# Design review: a nanobody against ribosomal protein bS20

A leucine surrounded by charged side chains marks this helical site on bS20, a protein of the bacterial small ribosomal subunit.

Target sequence: MPLHGSAAKRHRQSEKRRLRNKMVKTRVRSSTRRFLEFVDEKAGEEAQNQYREVSSLLDRAVSKGVLHKNTAARKKRRLHKMLVSLR

Starting nanobody: EVQLVESGGGLVQPGGSLRLSCTASGMDFYLRAMGWYRQAPGNQRELAATISRSGSTKYADSVKGRFTISRDKNTVYLQMNSLKPEDTAVYYCHLKAVPDDGEESDYWGQGTQVTVSS

In silico complex, binder last:
Amino acid sequence: MPLHGSAAKRHRQSEKRRLRNKMVKTRVRSSTRRFLEFVDEKAGEEAQNQYREVSSLLDRAVSKGVLHKNTAARKKRRLHKMLVSLR
Amino acid sequence: EVQLVESGGGLVQPGGSLRLSCTASGMDFYLRAMGWYRQAPGNQRELAATISRSGSTKYADSVKGRFTISRDKNTVYLQMNSLKPEDTAVYYCHLKAVPDDGEESDYWGQGTQVTVSS
Repeated sequence: MPLHGSAAKRHRQSEKRRLRNKMVKTRVRSSTRRFLEFVDEKAGEEAQNQYREVSSLLDRAVSKGVLHKNTAARKKRRLHKMLVSLR
Repeated sequence: EVQLVESGGGLVQPGGSLRLSCTASGMDFYLRAMGWYRQAPGNQRELAATISRSGSTKYADSVKGRFTISRDKNTVYLQMNSLKPEDTAVYYCHLKAVPDDGEESDYWGQGTQVTVSS
């Protein structure tokens, strides 16, 4: 479908947003996996630092409209429970 | 969806050996532990052996020294030596994992029959 003028601009902006959303979700996944690795290694300080990073990424994902706030809050609670049980 | 594919069961004489295997596939998740539970007729399902992501193992007292659990990535193996009639049971592969957007959950295979009889 050929795109011209404002229709072409809207298409390019939609594609940029789609790619950014995928990158945000991928970063959350990778950071969460790293957190779980630290938990399983019983690396408490590293796990706590990684939890802060995952929490920050979740907050940014909500701000960008990639995740709903309730989804992010539930994930934070689940990960925090694992962190606390590590002590 | 998580799929657990079990193999290696069967009929064996007392003193014999079997090797069970189970491969987890189907989606991305963080694997925390894999293992085997077993259920004899009339009994509750009981732990036989588990292995954590770090390689730590745990065995039921009834199988210590005879069974060896090991893991290679998403595949878990149970080497069963010196089998006794009381080891007769359905053996269920067990997976403890955390999906990307979910809580830690337990996943179960369909079970494989192990029968130890003369």

The structures are modeled, and every verdict on binding is a prediction from the computed interface rather than a measurement. Numbering runs sequentially along each chain, with no antibody scheme.

At the start, the nanobody's CDR1 meets the target's Arg33, Leu36, Glu37 and Asp40, while CDR3 reaches Arg29, Leu36 and Arg78. Each round makes one or more swaps in the parent, the best design so far.

## 1. Y30I

Swapping Y30I in CDR1 is predicted to diminish binding. The parent's Tyr30 lies against the target's Arg33, Leu36, Glu37 and Asp40, hydrogen bonding to Asp40 and to the backbone of Leu36 and Glu37. Isoleucine is shorter and has no polar group, so it probably cannot do the same work. The model cannot place the variant reliably, and the parent stays.

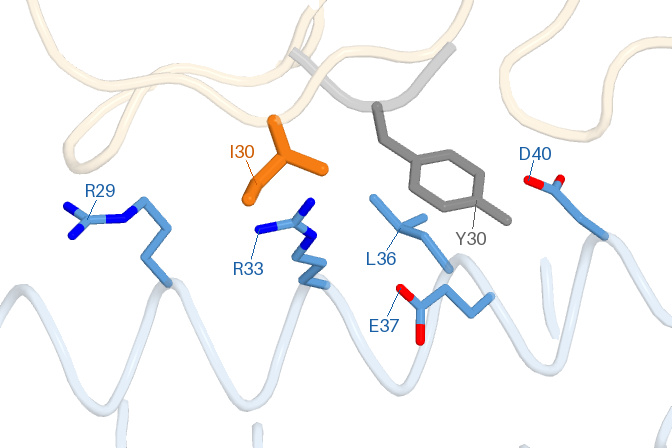
Y30I beside target Arg33, Leu36, Glu37 and Asp40, with the old side chain gray, the new one orange and target residues blue. Dashes in these pictures mark polar contacts in a single prediction; only those that persist from model to model count as bonds in the text.

## 2. E103D

E103D in CDR3 is a predicted loss. The nanobody's Glu103 rests on the target's Arg78 and forms a salt bridge with it. Aspartate keeps the charge but is one carbon shorter, which suggests that reach matters here. With no dependable pose for the variant, that remains an inference.

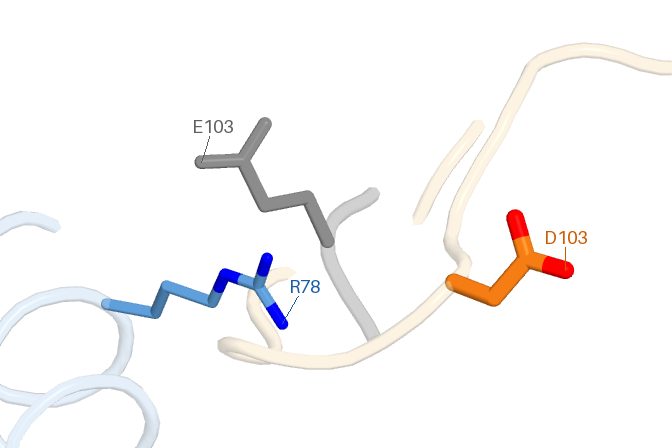
E103D, laid onto the parent's pose, near target Arg78.

## 3. Y30S and E103T

With Y30S in CDR1 and E103T in CDR3, the design is less likely to bind, by the model. Serine has a hydroxyl but no ring to cover the target helix, and threonine lacks the length and charge that glutamate brings to the target's Arg78. The pose is uncertain, and either swap could be responsible.

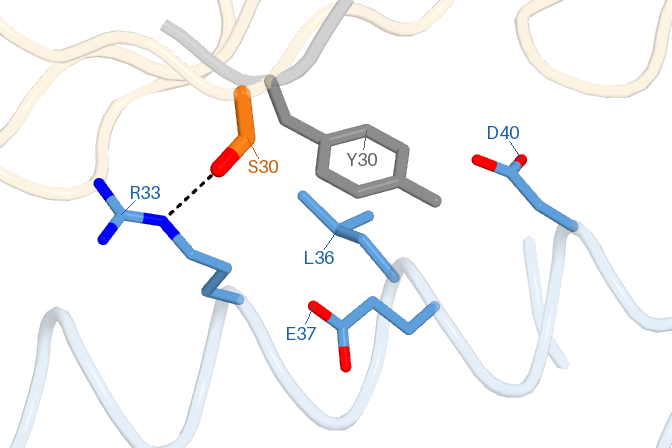
Y30S near target Arg33, Leu36, Glu37 and Asp40.

## 4. F29S and Y30D

Predicted binding is reduced by F29S and Y30D, both in CDR1. The nanobody's Phe29 only grazes the target's Arg33, though its bulk may support the loop. Aspartate at 30 gives up the ring and would bring negative charge toward the target's Glu37 and Asp40. No reliable pose emerges to test either idea.

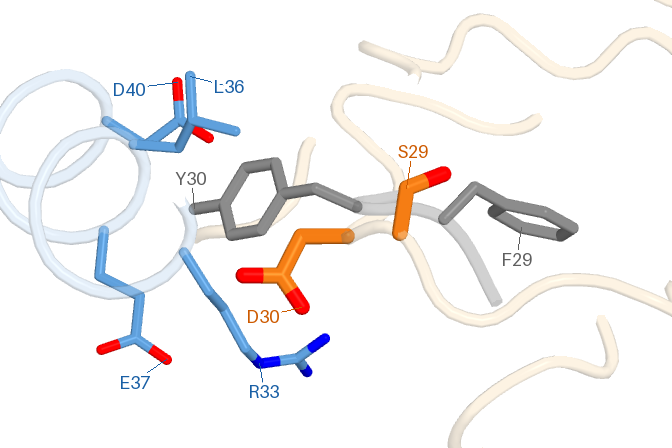
F29S and Y30D, laid onto the parent's pose, near target Arg33, Leu36, Glu37 and Asp40.

## 5. Y30K

The CDR1 swap Y30K gives a predicted loss. Lysine could in principle pair with the target's Glu37 or Asp40, yet the variant has no convincing placement. A flexible, charged chain seems a poor substitute for tyrosine's flat face against Leu36, and the target's Arg33 may repel it.

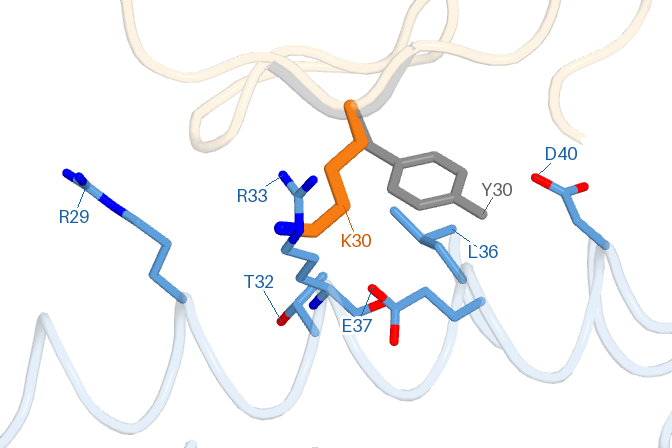
Y30K, laid onto the parent's pose, among target Arg33, Leu36, Glu37 and Asp40.

## 6. R32S and V98T

Together, R32S in CDR1 and V98T in CDR3 are predicted to diminish binding. Serine cannot keep Arg32's salt bridge to the target's Asp40. Threonine matches valine's shape but puts a hydroxyl where Val98 touches the target's nonpolar Leu36. Both are plausible costs, and the pose is unresolved.

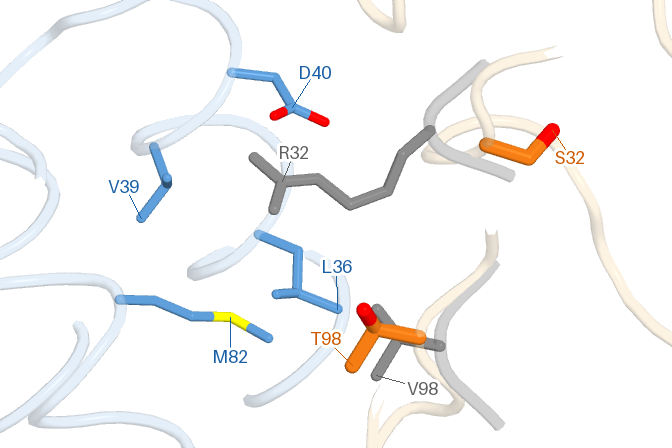
R32S and V98T, laid onto the parent's pose, near target Leu36, Val39, Asp40 and Met82.

## 7. V98T and D100K

Pairing V98T with D100K in CDR3 leaves the nanobody less likely to bind, by the model. Its Asp100 forms a salt bridge with the target's Arg29, and lysine would turn that attraction into repulsion. Threonine again adds polarity beside the target's Leu36. The model finds no trustworthy pose, and neither swap is isolated.

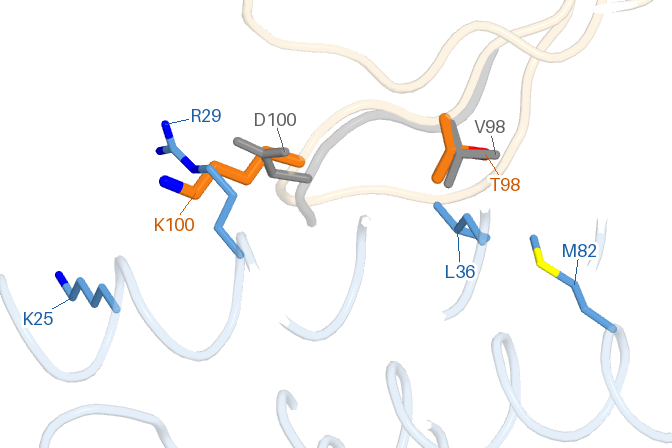
V98T and D100K, laid onto the parent's pose, near target Lys25, Arg29, Leu36 and Met82.

## 8. Y30R and G102R

Y30R in CDR1 with G102R in CDR3 is a predicted loss. The first trades tyrosine's ring for a positive charge near the target's Arg33. The second puts a bulky cation where glycine just brushes the target's Arg78. Repulsion or crowding may explain the unsettled pose. The starting design is still the parent.

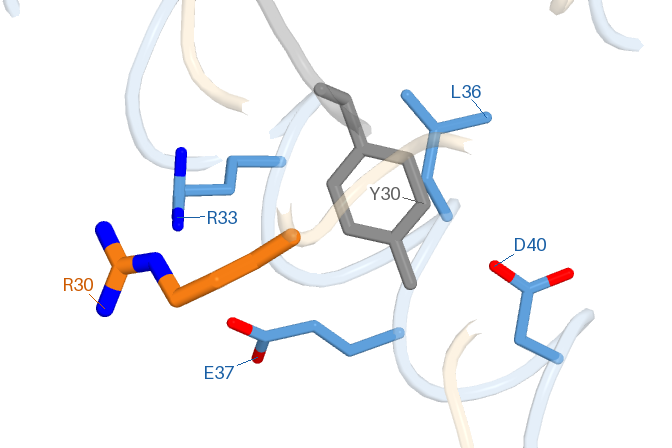
Y30R, laid onto the parent's pose, near target Arg33, Leu36, Glu37 and Asp40.

## 9. S54R and E103R

S54R in CDR2 with E103R in CDR3 is a predicted gain. Ser54 has no lasting contact, whereas Arg54 reaches the target's Asp40 and Glu41 and forms a salt bridge with Glu41. Arg103 gives up the salt bridge to the target's Arg78 but still lies against it, as a long side chain can despite the like charge. The new pairing at the acidic patch may outweigh that sacrifice, though the swaps are not tested separately. Both carry forward into the new parent.

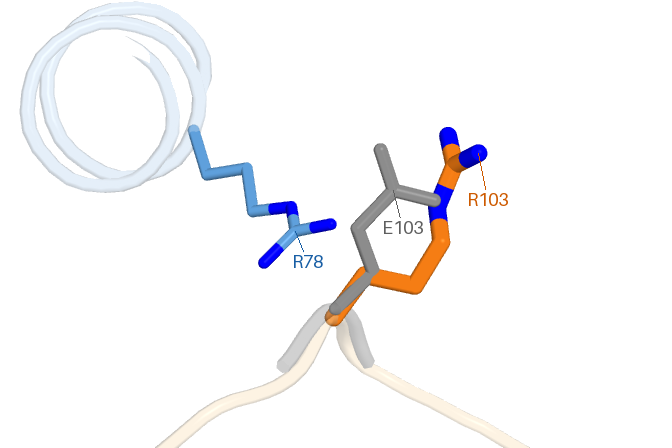
E103R beside target Arg78.

## 10. L31I

With L31I in CDR1, predicted binding is greatly improved. Neither leucine nor isoleucine holds a steady contact with the target, and the changes appear in CDR3. The nanobody's Asp101 gains a salt bridge and a backbone hydrogen bond to the target's Arg78, while Asp100 loses its packing on Arg29 and a salt bridge it has in the parent with Arg33. Isoleucine branches closer to the backbone and may alter how the loops settle, but its own contacts do not explain the gain. This variant becomes the parent.

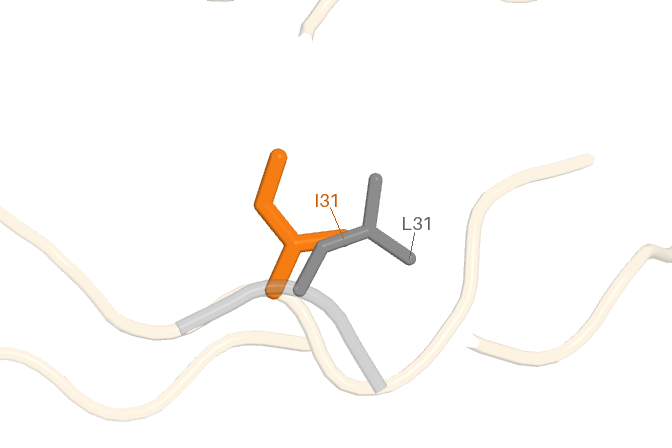
L31I, with no target residue close enough to be drawn.

## 11. K96E and G102A

The CDR3 swaps K96E and G102A are predicted to boost binding. Position 96 has no steady target contact before or after. Gly102 only skims the target's Arg78 and Leu79, while Ala102 sits against both, so its methyl plausibly fills a small gap.

Elsewhere, the nanobody's Arg32 now packs against Asp40 and its Arg53 forms a salt bridge with Glu37, while Tyr30 loses its hydrogen bonds to the target backbone. The credit belongs to the pair of swaps, and both enter the parent.

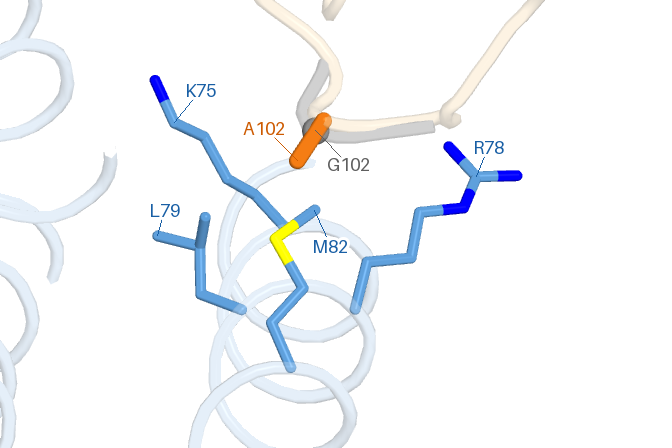
G102A among target Lys75, Arg78, Leu79 and Met82.

## 12. R32Y and D101R

R32Y in CDR1 and D101R in CDR3 bring a large predicted loss. Tyrosine cannot replace Arg32's salt bridge to the target's Asp40, and arginine at 101 would face the target's Arg78 with a like charge. Disrupting charge pairs on both helices may be why no firm pose emerges. The parent stays.

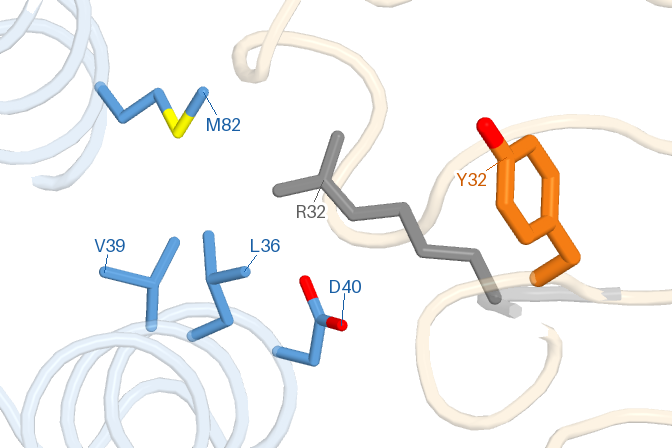
R32Y, laid onto the parent's pose, near target Leu36, Val39, Asp40 and Met82.

## 13. Y30F and R54F

Y30F in CDR1 with R54F in CDR2 makes the design far less likely to bind, by the model. Phenylalanine at 30 keeps the ring but lacks the hydroxyl that presumably bonds to the target's Asp40. At 54 it cannot form the salt bridge to Glu41. Both remove polar partners from an acidic surface, but the pose is uncertain and the hydroxyl's own worth stays unknown.

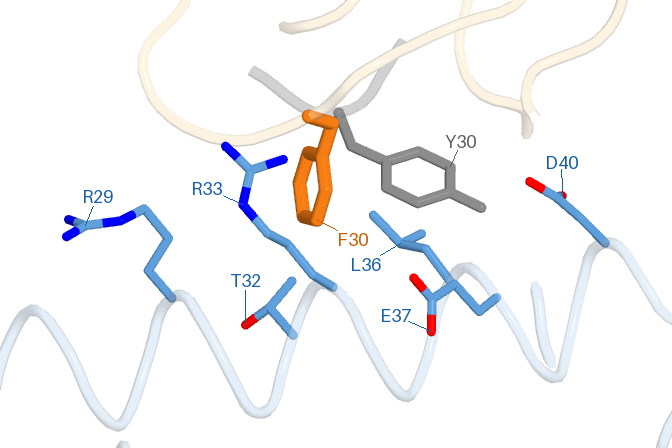
Y30F, laid onto the parent's pose, near target Arg33, Leu36, Glu37 and Asp40.

## 14. D101G and R103I

Predicted binding is sharply reduced by D101G and R103I in CDR3. Both positions meet the target's Arg78. Glycine removes the salt bridge and may loosen the loop, while isoleucine relieves a like-charge contact but offers less reach. Any such relief seems insufficient, and the model cannot seat the variant with confidence.

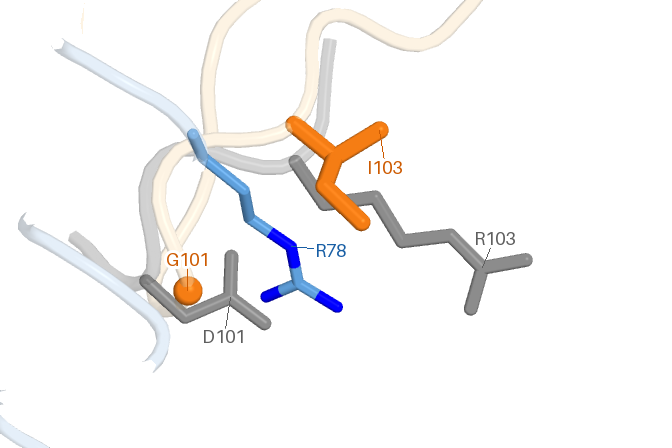
D101G and R103I, laid onto the parent's pose, near target Arg78.

## 15. Y30D and R53K

Combining Y30D in CDR1 with R53K in CDR2 is predicted to diminish binding greatly. Aspartate again removes the ring and sets an acid near the target's acids. Lysine keeps the charge that Arg53 uses to pair with the target's Glu37, so it looks the milder change. Without a reliable pose or separate swaps, their shares are unknown.

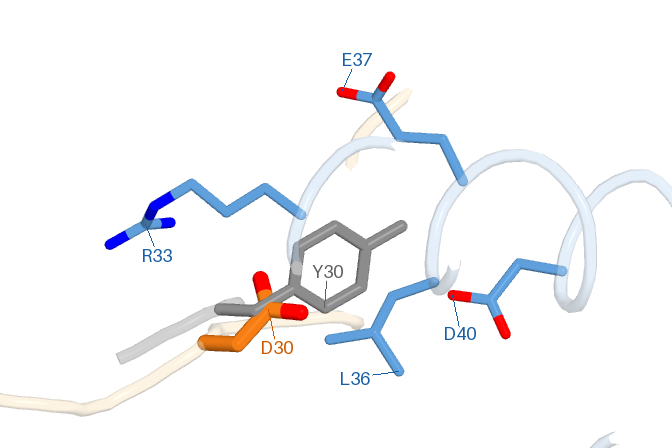
Y30D, laid onto the parent's pose, near target Arg33, Leu36, Glu37 and Asp40.

## 16. V98W

V98W in CDR3 is a large predicted loss. Valine touches only the target's Leu36, while tryptophan also reaches Val39, Asp40 and Met82. However, the nanobody loses the packing of Tyr30 on Arg33, Arg32 on Asp40 and Ala102 on Arg78. The big ring appears to wedge its neighbors away from the target, and the parent is kept.

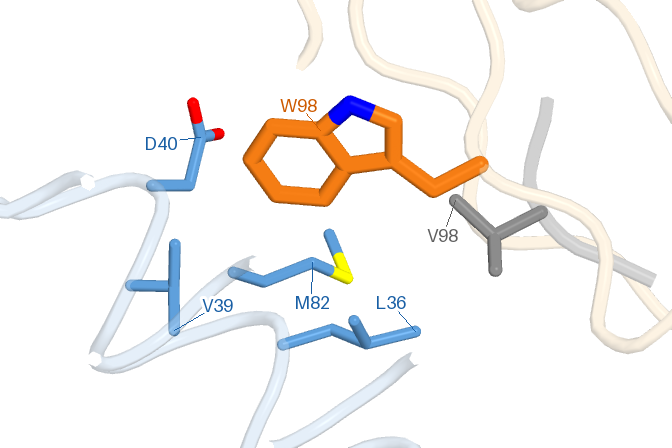
V98W among target Leu36, Val39, Asp40 and Met82.

## What this target wants

The best design comes from round 11 and carries L31I, S54R, K96E, G102A and E103R. It is far more likely to bind than the start, by the model, and its interface is predicted with confidence.

Final nanobody: EVQLVESGGGLVQPGGSLRLSCTASGMDFYIRAMGWYRQAPGNQRELAATISRRGSTKYADSVKGRFTISRDKNTVYLQMNSLKPEDTAVYYCHLEAVPDDARESDYWGQGTQVTVSS

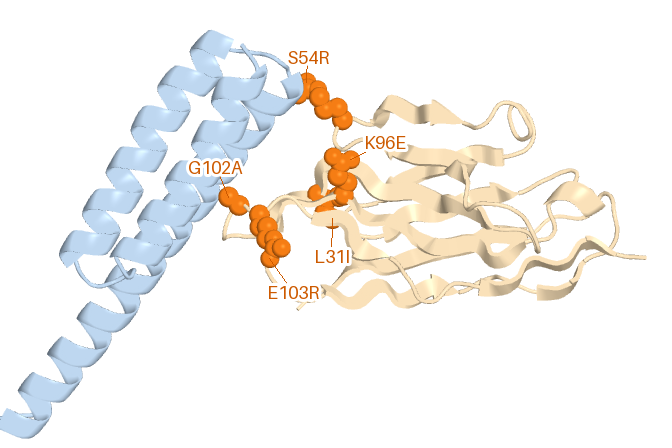
The final complex, with the target pale blue, the nanobody pale orange and side chains that differ from the start as orange spheres.

The predictions favor tyrosine at nanobody position 30, lying across the target's Arg33, Leu36 and Glu37 and hydrogen bonding to Asp40. Every variant that replaces it is a predicted loss. They also favor matching the target's charges: the nanobody's Arg32, Arg53 and Arg54 pair with Asp40, Glu37 and Glu41, while its Asp28 and Asp101 pair with Arg29 and Arg78.

At the nonpolar contacts, the favored side chains are compact: Val98 against the target's Leu36, and Ala102 against Arg78 and Leu79. Position 103 seems to suit a long side chain along Arg78, and the nanobody's Glu104 rests on Met82. Isoleucine at 31 brings the only predicted gain traced to a single swap, despite having no steady target contact.

The predictions argue against replacing Tyr30, stripping charged partners from Asp40, Glu41 or Arg78, and crowding position 98. Most evidence on the charge pairs comes from double swaps, so it supports the overall pattern more firmly than any single position.